Side-chain requirements of a minibinder against a FadR-family regulator

A protein surface that sets exposed valines beside a cluster of arginines poses a mixed chemical problem, since a partner has to cover nonpolar groups while accommodating charges that prefer water. Such a site, largely helical, was examined on a FadR-family DNA-binding transcriptional regulator from Pseudomonadota, using mutants of a three-helix, 66-residue minibinder. Binding was never measured, and all structures and outcomes were computed predictions.

The target sequence was: MTNDISTDDGAVNPVLSPESGKRSAELAEILQDKIVHGGLAVGESLPSERDLMVQYSVSRATVREALRILGAKGLIEVRRGRRGGSYISAPSSEAISRSLDLFIQGHEVRFSDLLAVREAIEPVAAAQAALYRTKDDIKEISRLLHESNRAINDLQLFSALNLEWHLAIVRASHNPLFLSFMTSIGSMLYSATERDEFDLVTRTVVARSHRRIYEAIAAGDAEAARRRMMRHVTSYSEQLDLKIQEKTPDSHK

The starting binder sequence was: MPDAQREFAAARERFKRIYFSPDATDEQKRRAFRRLLGLAEPVPDDEVQEALDELDRHVARERRRR

Modelled complex:
Amino acid sequence: MTNDISTDDGAVNPVLSPESGKRSAELAEILQDKIVHGGLAVGESLPSERDLMVQYSVSRATVREALRILGAKGLIEVRRGRRGGSYISAPSSEAISRSLDLFIQGHEVRFSDLLAVREAIEPVAAAQAALYRTKDDIKEISRLLHESNRAINDLQLFSALNLEWHLAIVRASHNPLFLSFMTSIGSMLYSATERDEFDLVTRTVVARSHRRIYEAIAAGDAEAARRRMMRHVTSYSEQLDLKIQEKTPDSHK
Amino acid sequence: MPDAQREFAAARERFKRIYFSPDATDEQKRRAFRRLLGLAEPVPDDEVQEALDELDRHVARERRRR
């Protein structure tokens, strides 16, 4: 049975370490808990630096370091000037991407695990894009499709545009979790498309598949978009699986 | 899912053998490409020749880049 910090919004009884570095981290966790559990809305401000110094009996340096930690996590945005202060924000997609990238590097994540995420997310994202795309979304997806077709004989450029095209569809879903996950793993999934097996015949098939998916999204046909994207990622993903596992020198030579 | 993977890879390799064969007819190329295109997604009948013409242009461009 604990005195929960969420039950005492204005009078905080923190147990802060006497060491300044630990004190900053402890203050950051107390403020983070208030943001996550305390019902503060995105766009609200935290108390001023001075108020925080008084409330927690800490130095300005300790407060600034705690706020820097929260800013690095994407939980606040520090604004300067007349309307300055620390404002509640949603954690950024970059912060999530960095954490996920570190997780992938620190664990035995296989390429087949990444393909499973692609197969679970991209068909649904295409369906959502068909429902929720804006005119700007359609313009961007169409632009990337056109540029991909022009680049079809340039393996490196086509491969980069292929990644961007898939991310543009995920962005058009307007689901921030889809975008964060696919942004984080996208370079790994699509870098293999620079291999010999991503040949001109395959790139021609891929480019036409992209056009058919785009047509479904532009028409607002969520079911066709889902179905076409599922067939696309399922048929092609297995070629990518073979390429990524070639970390060692090619034993065929 | 594994069956679909093998089917696509087999259709691609079969098409490449036919496409690059000096003896293959245009009809043989169209039939093989229809099968390959159809595995990834359904392709309207009138688009197969357009896709083959696009591939022909890409192959020709690739050869000139050397």

Each mutant was built on and compared with the current lead, initially the starting binder. All substitutions were in the binder.

The first mutant combined Met1 to Gln, Glu41 to Leu and Glu47 to Trp. Met1 had grazed target Glu119, while Glu41 in a loop and Glu47 in helix 3 had formed salt bridges with target Arg212 and Arg208, respectively. The predicted effect on binding was unfavorable. The mutant could not be placed reliably, perhaps because hydrophobic side chains could not pair with the arginines.

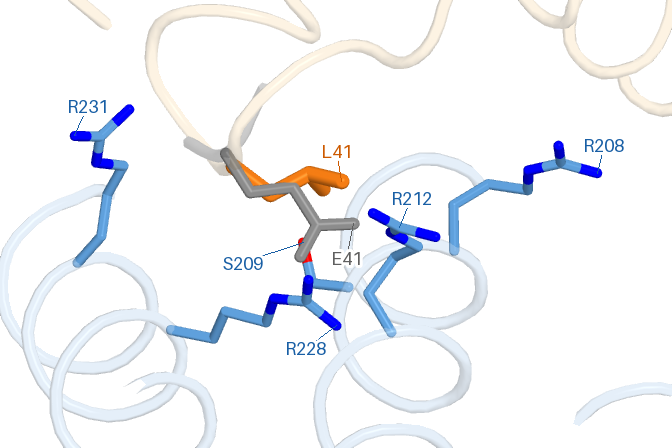
Glu41 to Leu near target Arg208, Arg212 and Arg231, with the old side chain in gray, the new in orange and target residues in blue. In every panel, a dashed line is a polar contact in that particular model; only those that persist from model to model count as bonds in the text.

Leu36 to Tyr, Leu39 to Asn and Ala51 to Gly altered residues that had, respectively, rested on target Val205, brushed Ser235 and lain against Arg208. With these, affinity was expected to rise sharply, and the mutant became the current lead. Tyr36 stayed on Val205, while Asn39 and Gly51 made only light contacts. Binder Phe20 now met target Val201 and binder Glu50 paired with Arg208, although Glu41 stopped packing against target Arg212. Glycine may have let helix 3 settle closer, but no substitution could be credited alone.

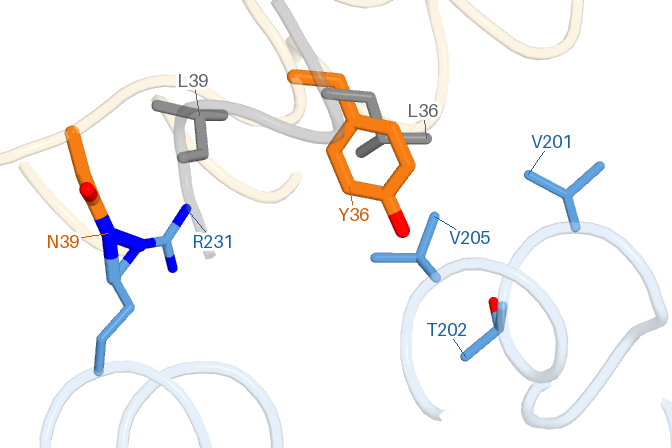
Leu36 to Tyr and Leu39 to Asn with target Val201, Val205 and Arg231.

Gln5 to Arg, Phe33 to Met and Arg61 to Thr changed one residue per helix, previously contacting target Glu238, Val205 and Asn153, respectively. The computed verdict was a large loss. Arg5 gained a salt bridge to target Glu119, but Met33 scarcely reached Val205 and Thr61 touched Asn153 without the former hydrogen bond. These deficits plausibly outweighed the new pair.

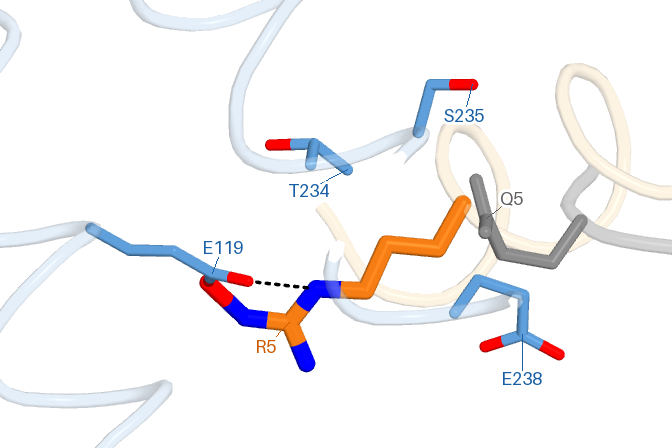
Gln5 to Arg with target Glu119, Thr234 and Glu238.

Phe15 to Tyr, Glu50 to Arg and Arg65 to Leu replaced residues that had covered target Val201, paired with Arg208 and grazed Asn153. Evaluated for binding, the set was predicted to be strongly unfavorable. No dependable binding mode emerged; likely burdens were a positive charge facing Arg208 and a hydroxyl at a nonpolar contact.

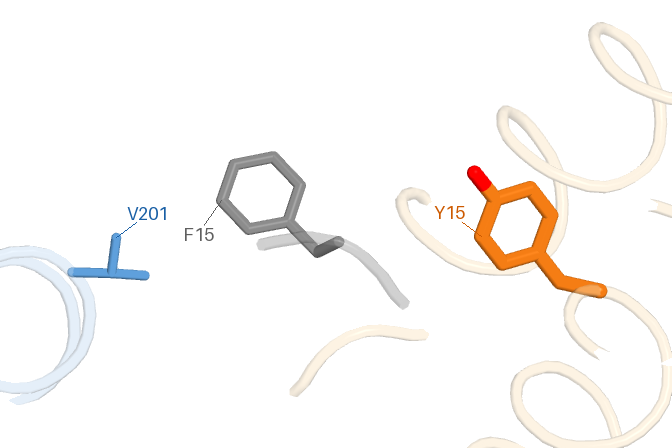
Phe15 to Tyr beside target Val201, with the mutant superimposed on the earlier pose.

Tyr36 to Trp enlarged the helix 2 residue on target Val205, and Arg65 to Tyr altered a light contact with Asn153. In a binder carrying both, modelled affinity fell steeply. Trp36 reached both Val201 and Val205, whereas Tyr65 had no stable partner. These contacts did not explain so large a decline.

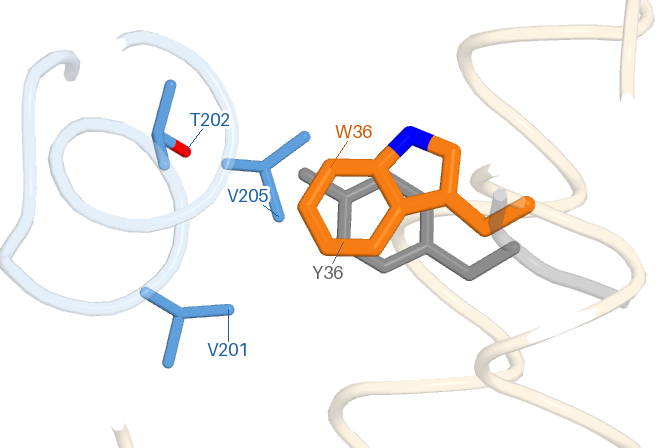
Tyr36 to Trp with target Val201, Thr202 and Val205.

Tyr36 to Glu and Arg61 to Tyr replaced the ring on target Val205 and a hydrogen-bond partner of Asn153. The prediction was a large loss. Both new residues touched the same partners, but the binder shifted, and its Glu47 left target Arg208 for the vicinity of like-charged Glu215. A carboxylate was probably a poor cover for valine.

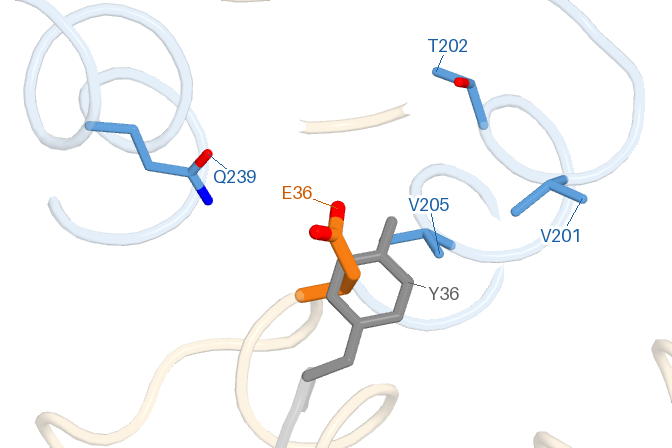
Tyr36 to Glu among target Val201, Thr202, Val205 and Gln239.

Gln5 to Glu, Glu54 to Arg and His58 to Asp were made together. Gln5 had lain against target Glu238, Glu54 had paired with Arg208, and His58 had nestled among Ile152, Leu200 and Thr204, with a backbone hydrogen bond to Asn153. The computed effect on binding was highly unfavorable. The complex had no reliable geometry, consistent with repulsion at positions 5 and 54 and a charge in the largely nonpolar niche around position 58.

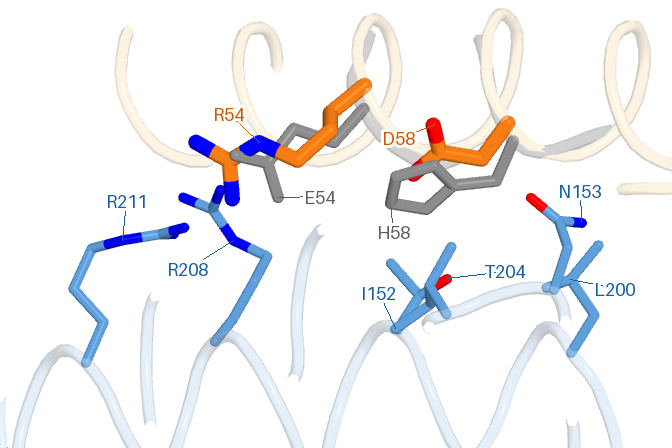
His58 to Asp and Glu54 to Arg, overlaid on the earlier pose, near target Ile152, Leu200, Thr204 and Arg208.

In helix 1, Ala9 to Tyr changed a residue without a regular partner, and Arg12 to Lys changed one hydrogen-bonded to target Gln239. With this pair, affinity was predicted to fall. Yet Tyr9 reached target Leu242, and Lys12 bonded to both Thr202 and Gln239, so the contacts offered no clear cause.

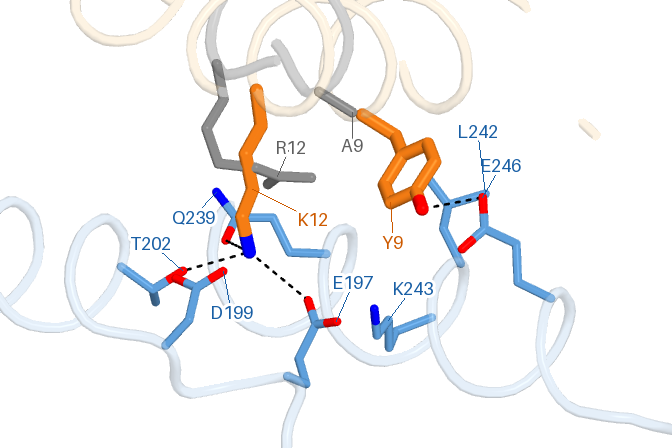
Arg12 to Lys and Ala9 to Tyr with target Thr202, Gln239 and Leu242.

Glu41 to Phe and Glu50 to Asp altered the salt-bridge partners of target Arg227 and Arg208. The modelled verdict was a heavy loss. Phe41 lay against target Arg231, Asp50 hardly reached Arg208, and binder Glu47 also lost its bridge to that arginine. Because aspartate retained the charge, side-chain reach may have mattered too.

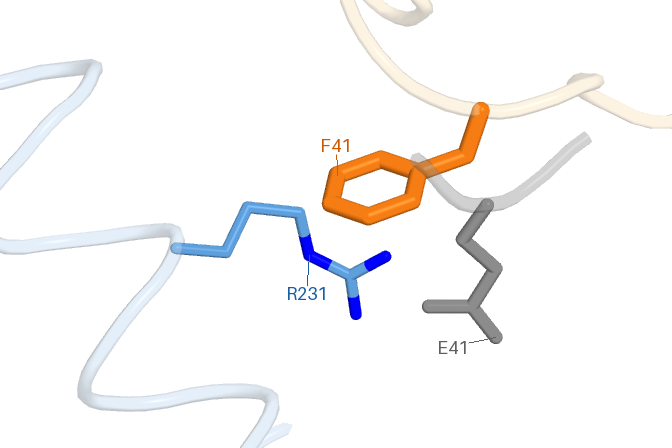
Glu41 to Phe beside target Arg231, with the earlier binder superimposed on the new pose.

Tyr36 to His and Glu54 to Thr changed the contacts with target Val205 and Arg208. Their predicted influence on binding was strongly unfavorable, and the binder's placement became uncertain. Threonine could not supply a salt bridge, and the smaller, more polar histidine may have covered valine less well.

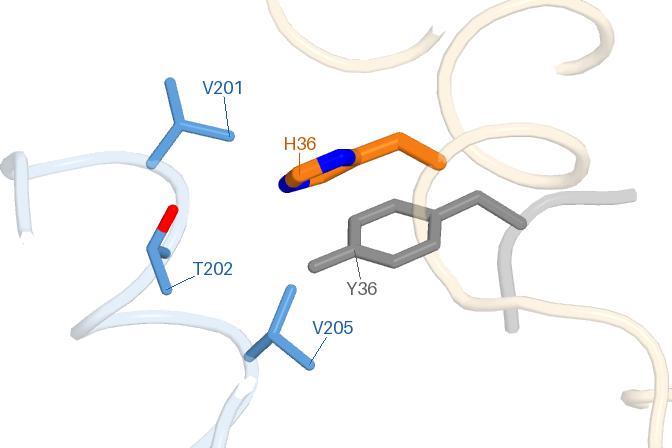
Tyr36 to His with target Val201, Thr202 and Val205.

Phe8 to Met, Phe20 to Ile and Gly51 to Tyr replaced rings resting on target Ser235 and Val201 and a glycine skimming Thr204 and Arg208. A binder carrying them was expected to lose much affinity. Met8 met target Tyr236, Ile20 disengaged, and Tyr51 pressed on Val205 and Arg208. The binder moved, losing the Glu54 salt bridge and the His58 backbone hydrogen bond, possibly because bulk at position 51 displaced helix 3.

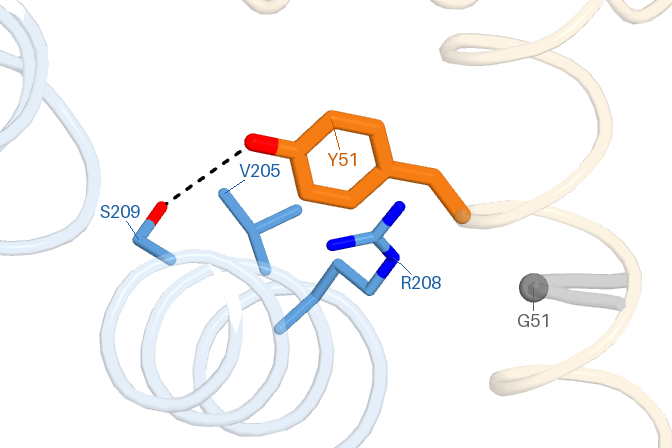
Gly51 to Tyr with target Val205, Arg208 and Ser209.

Leu37 to Pro, Glu54 to Arg and Leu55 to Ala were then combined. Leu37 had touched target Val205, Glu54 had bridged to Arg208, and Leu55 had covered Val201 and Thr204. The computed result was a large loss, with no well-defined complex. Proline probably disturbed helix 2, while alanine offered less nonpolar surface and arginine reversed a complementary charge.

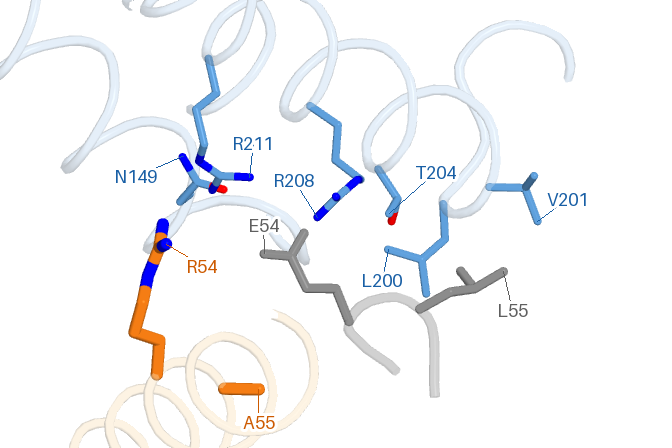
Leu55 to Ala and Glu54 to Arg, overlaid on the earlier pose, near target Val201, Thr204 and Arg208.

Gln5 to Asn, Phe8 to Gln and Lys16 to Asn all lay in helix 1. Gln5 and Phe8 had rested on target Glu238 and Ser235, while Lys16 had paired with Asp199 and lain across Val201. The binding prediction was strongly unfavorable. Asn5 and Asn16 hydrogen-bonded to target Gln239 and Asp199, and binder Arg12 gained polar contacts, but Gln8 made only glancing contact and Glu54 lost its salt bridge. New hydrogen bonds apparently did not compensate for lost packing.

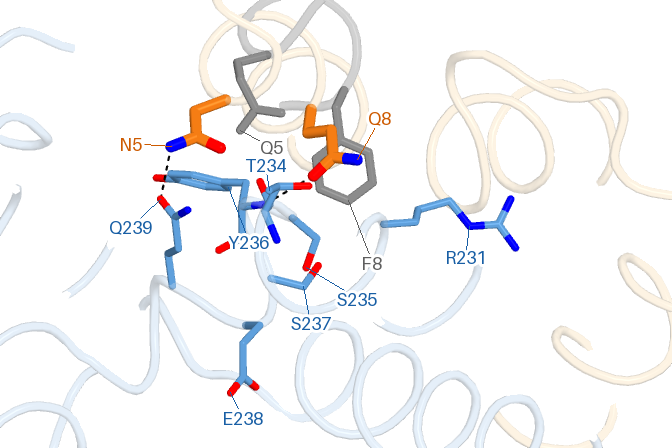
Gln5 to Asn and Phe8 to Gln with target Ser235, Tyr236, Glu238 and Gln239.

Pro2 to Thr and Ala40 to Gly affected loop residues with no persistent target contact. With both present, affinity was predicted to rise, and this mutant became the current lead. Thr2 remained free and Gly40 only brushed target Arg231. Elsewhere, binder Phe8 gained target Tyr236, Lys16 bonded to Thr202, and Leu37 moved from Val205 to Arg208, which lost its bridge to binder Glu47. Greater loop freedom may have permitted this adjustment, although neither substitution was tested alone.

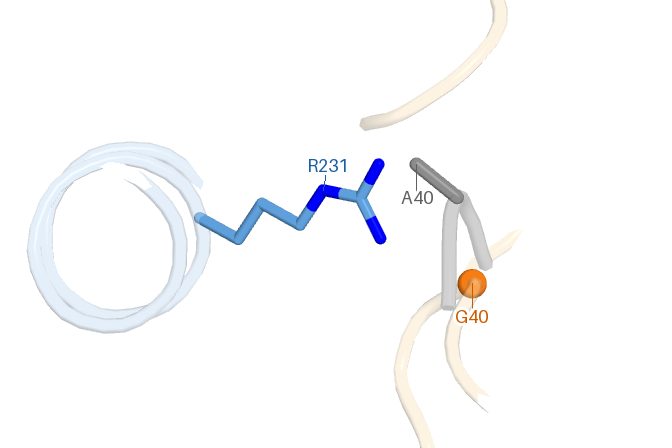
Ala40 to Gly beside target Arg231.

Phe15 to Val, Tyr36 to Leu and Arg61 to Ser shortened the side chains contacting target Val201, Val205 and Asn153. The predicted verdict was a large loss. All kept their partners, but binder Lys16 and Asn39 lost hydrogen bonds to target Thr202 and Arg231, and Glu41 lost its bridge to Arg228. The larger side chains may have helped to position this polar network.

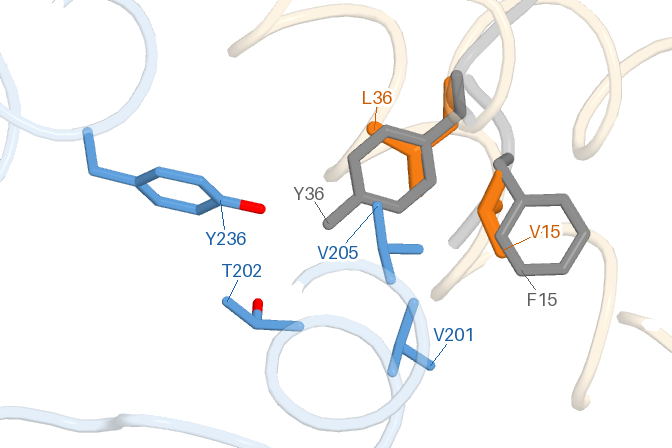
Tyr36 to Leu and Phe15 to Val with target Val201, Thr202 and Val205.

Gln5 to Arg and Glu54 to Arg replaced a glutamine contacting target Thr234 and Glu238 and a glutamate paired with Arg208. Their modelled effect on binding was highly unfavorable. Arg5 again bridged to target Glu119, whereas Arg54 lay close to like-charged target Arg211. Charge reversal was a plausible cause, though Arg5 had also appeared in an earlier unfavorable mutant and could have contributed.

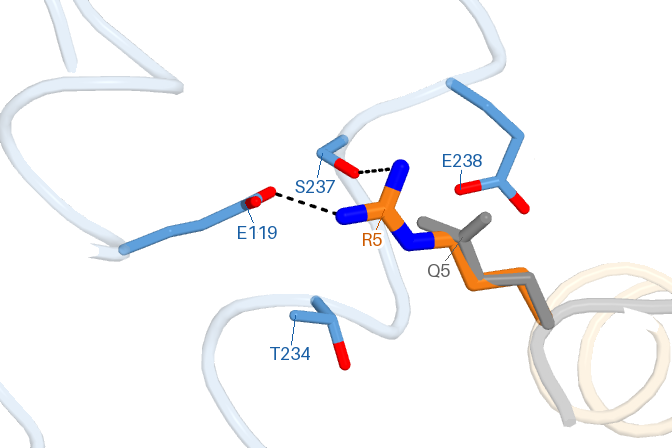
Gln5 to Arg near target Glu119, Thr234, Ser237 and Glu238.

The best design overall carried Pro2 to Thr, Leu36 to Tyr, Leu39 to Asn, Ala40 to Gly and Ala51 to Gly. It was predicted to bind far better than the starting binder, through a confidently modelled interface.

Its sequence was: MTDAQREFAAARERFKRIYFSPDATDEQKRRAFRRYLGNGEPVPDDEVQEGLDELDRHVARERRRR

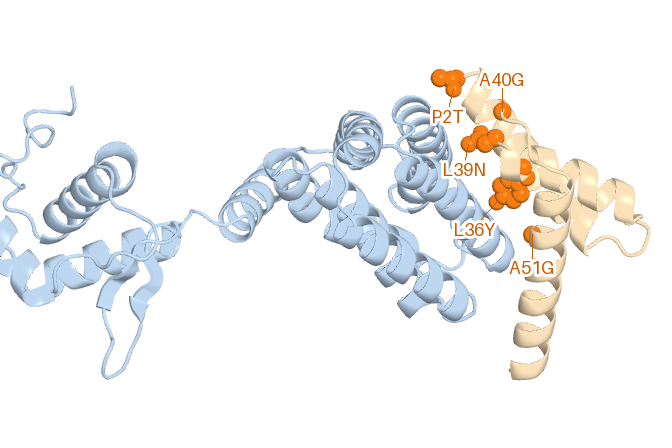
The final complex, with the target in pale blue, the binder in pale orange and side chains that differ from the start as orange spheres.

Because substitutions always came in groups, preferences at single positions remained inferences. The predictions favored aromatic and aliphatic cover for target Val201 and Val205, supplied by binder Phe15, Phe20, Phe33, Tyr36 and Leu55. They also favored glutamates facing the target's arginines, with Glu50 and Glu54 at Arg208, Glu47 at Arg212, and Glu41 among Arg212, Arg227 and Arg228. On one flank, binder Gln5, Phe8, Arg12 and Lys16 combined packing with polar bonds, and on the other, His58 filled the niche by target Ile152 and Leu200 while Arg61 bonded to Asn153. Glycine at binder positions 40 and 51, and a hydrogen-bonding Asn39, accompanied the gains. The predictions disfavored mutants that reversed, removed or shortened the acidic side chains, trimmed the nonpolar cover, replaced Tyr36, put bulk at position 51 or introduced proline into helix 2.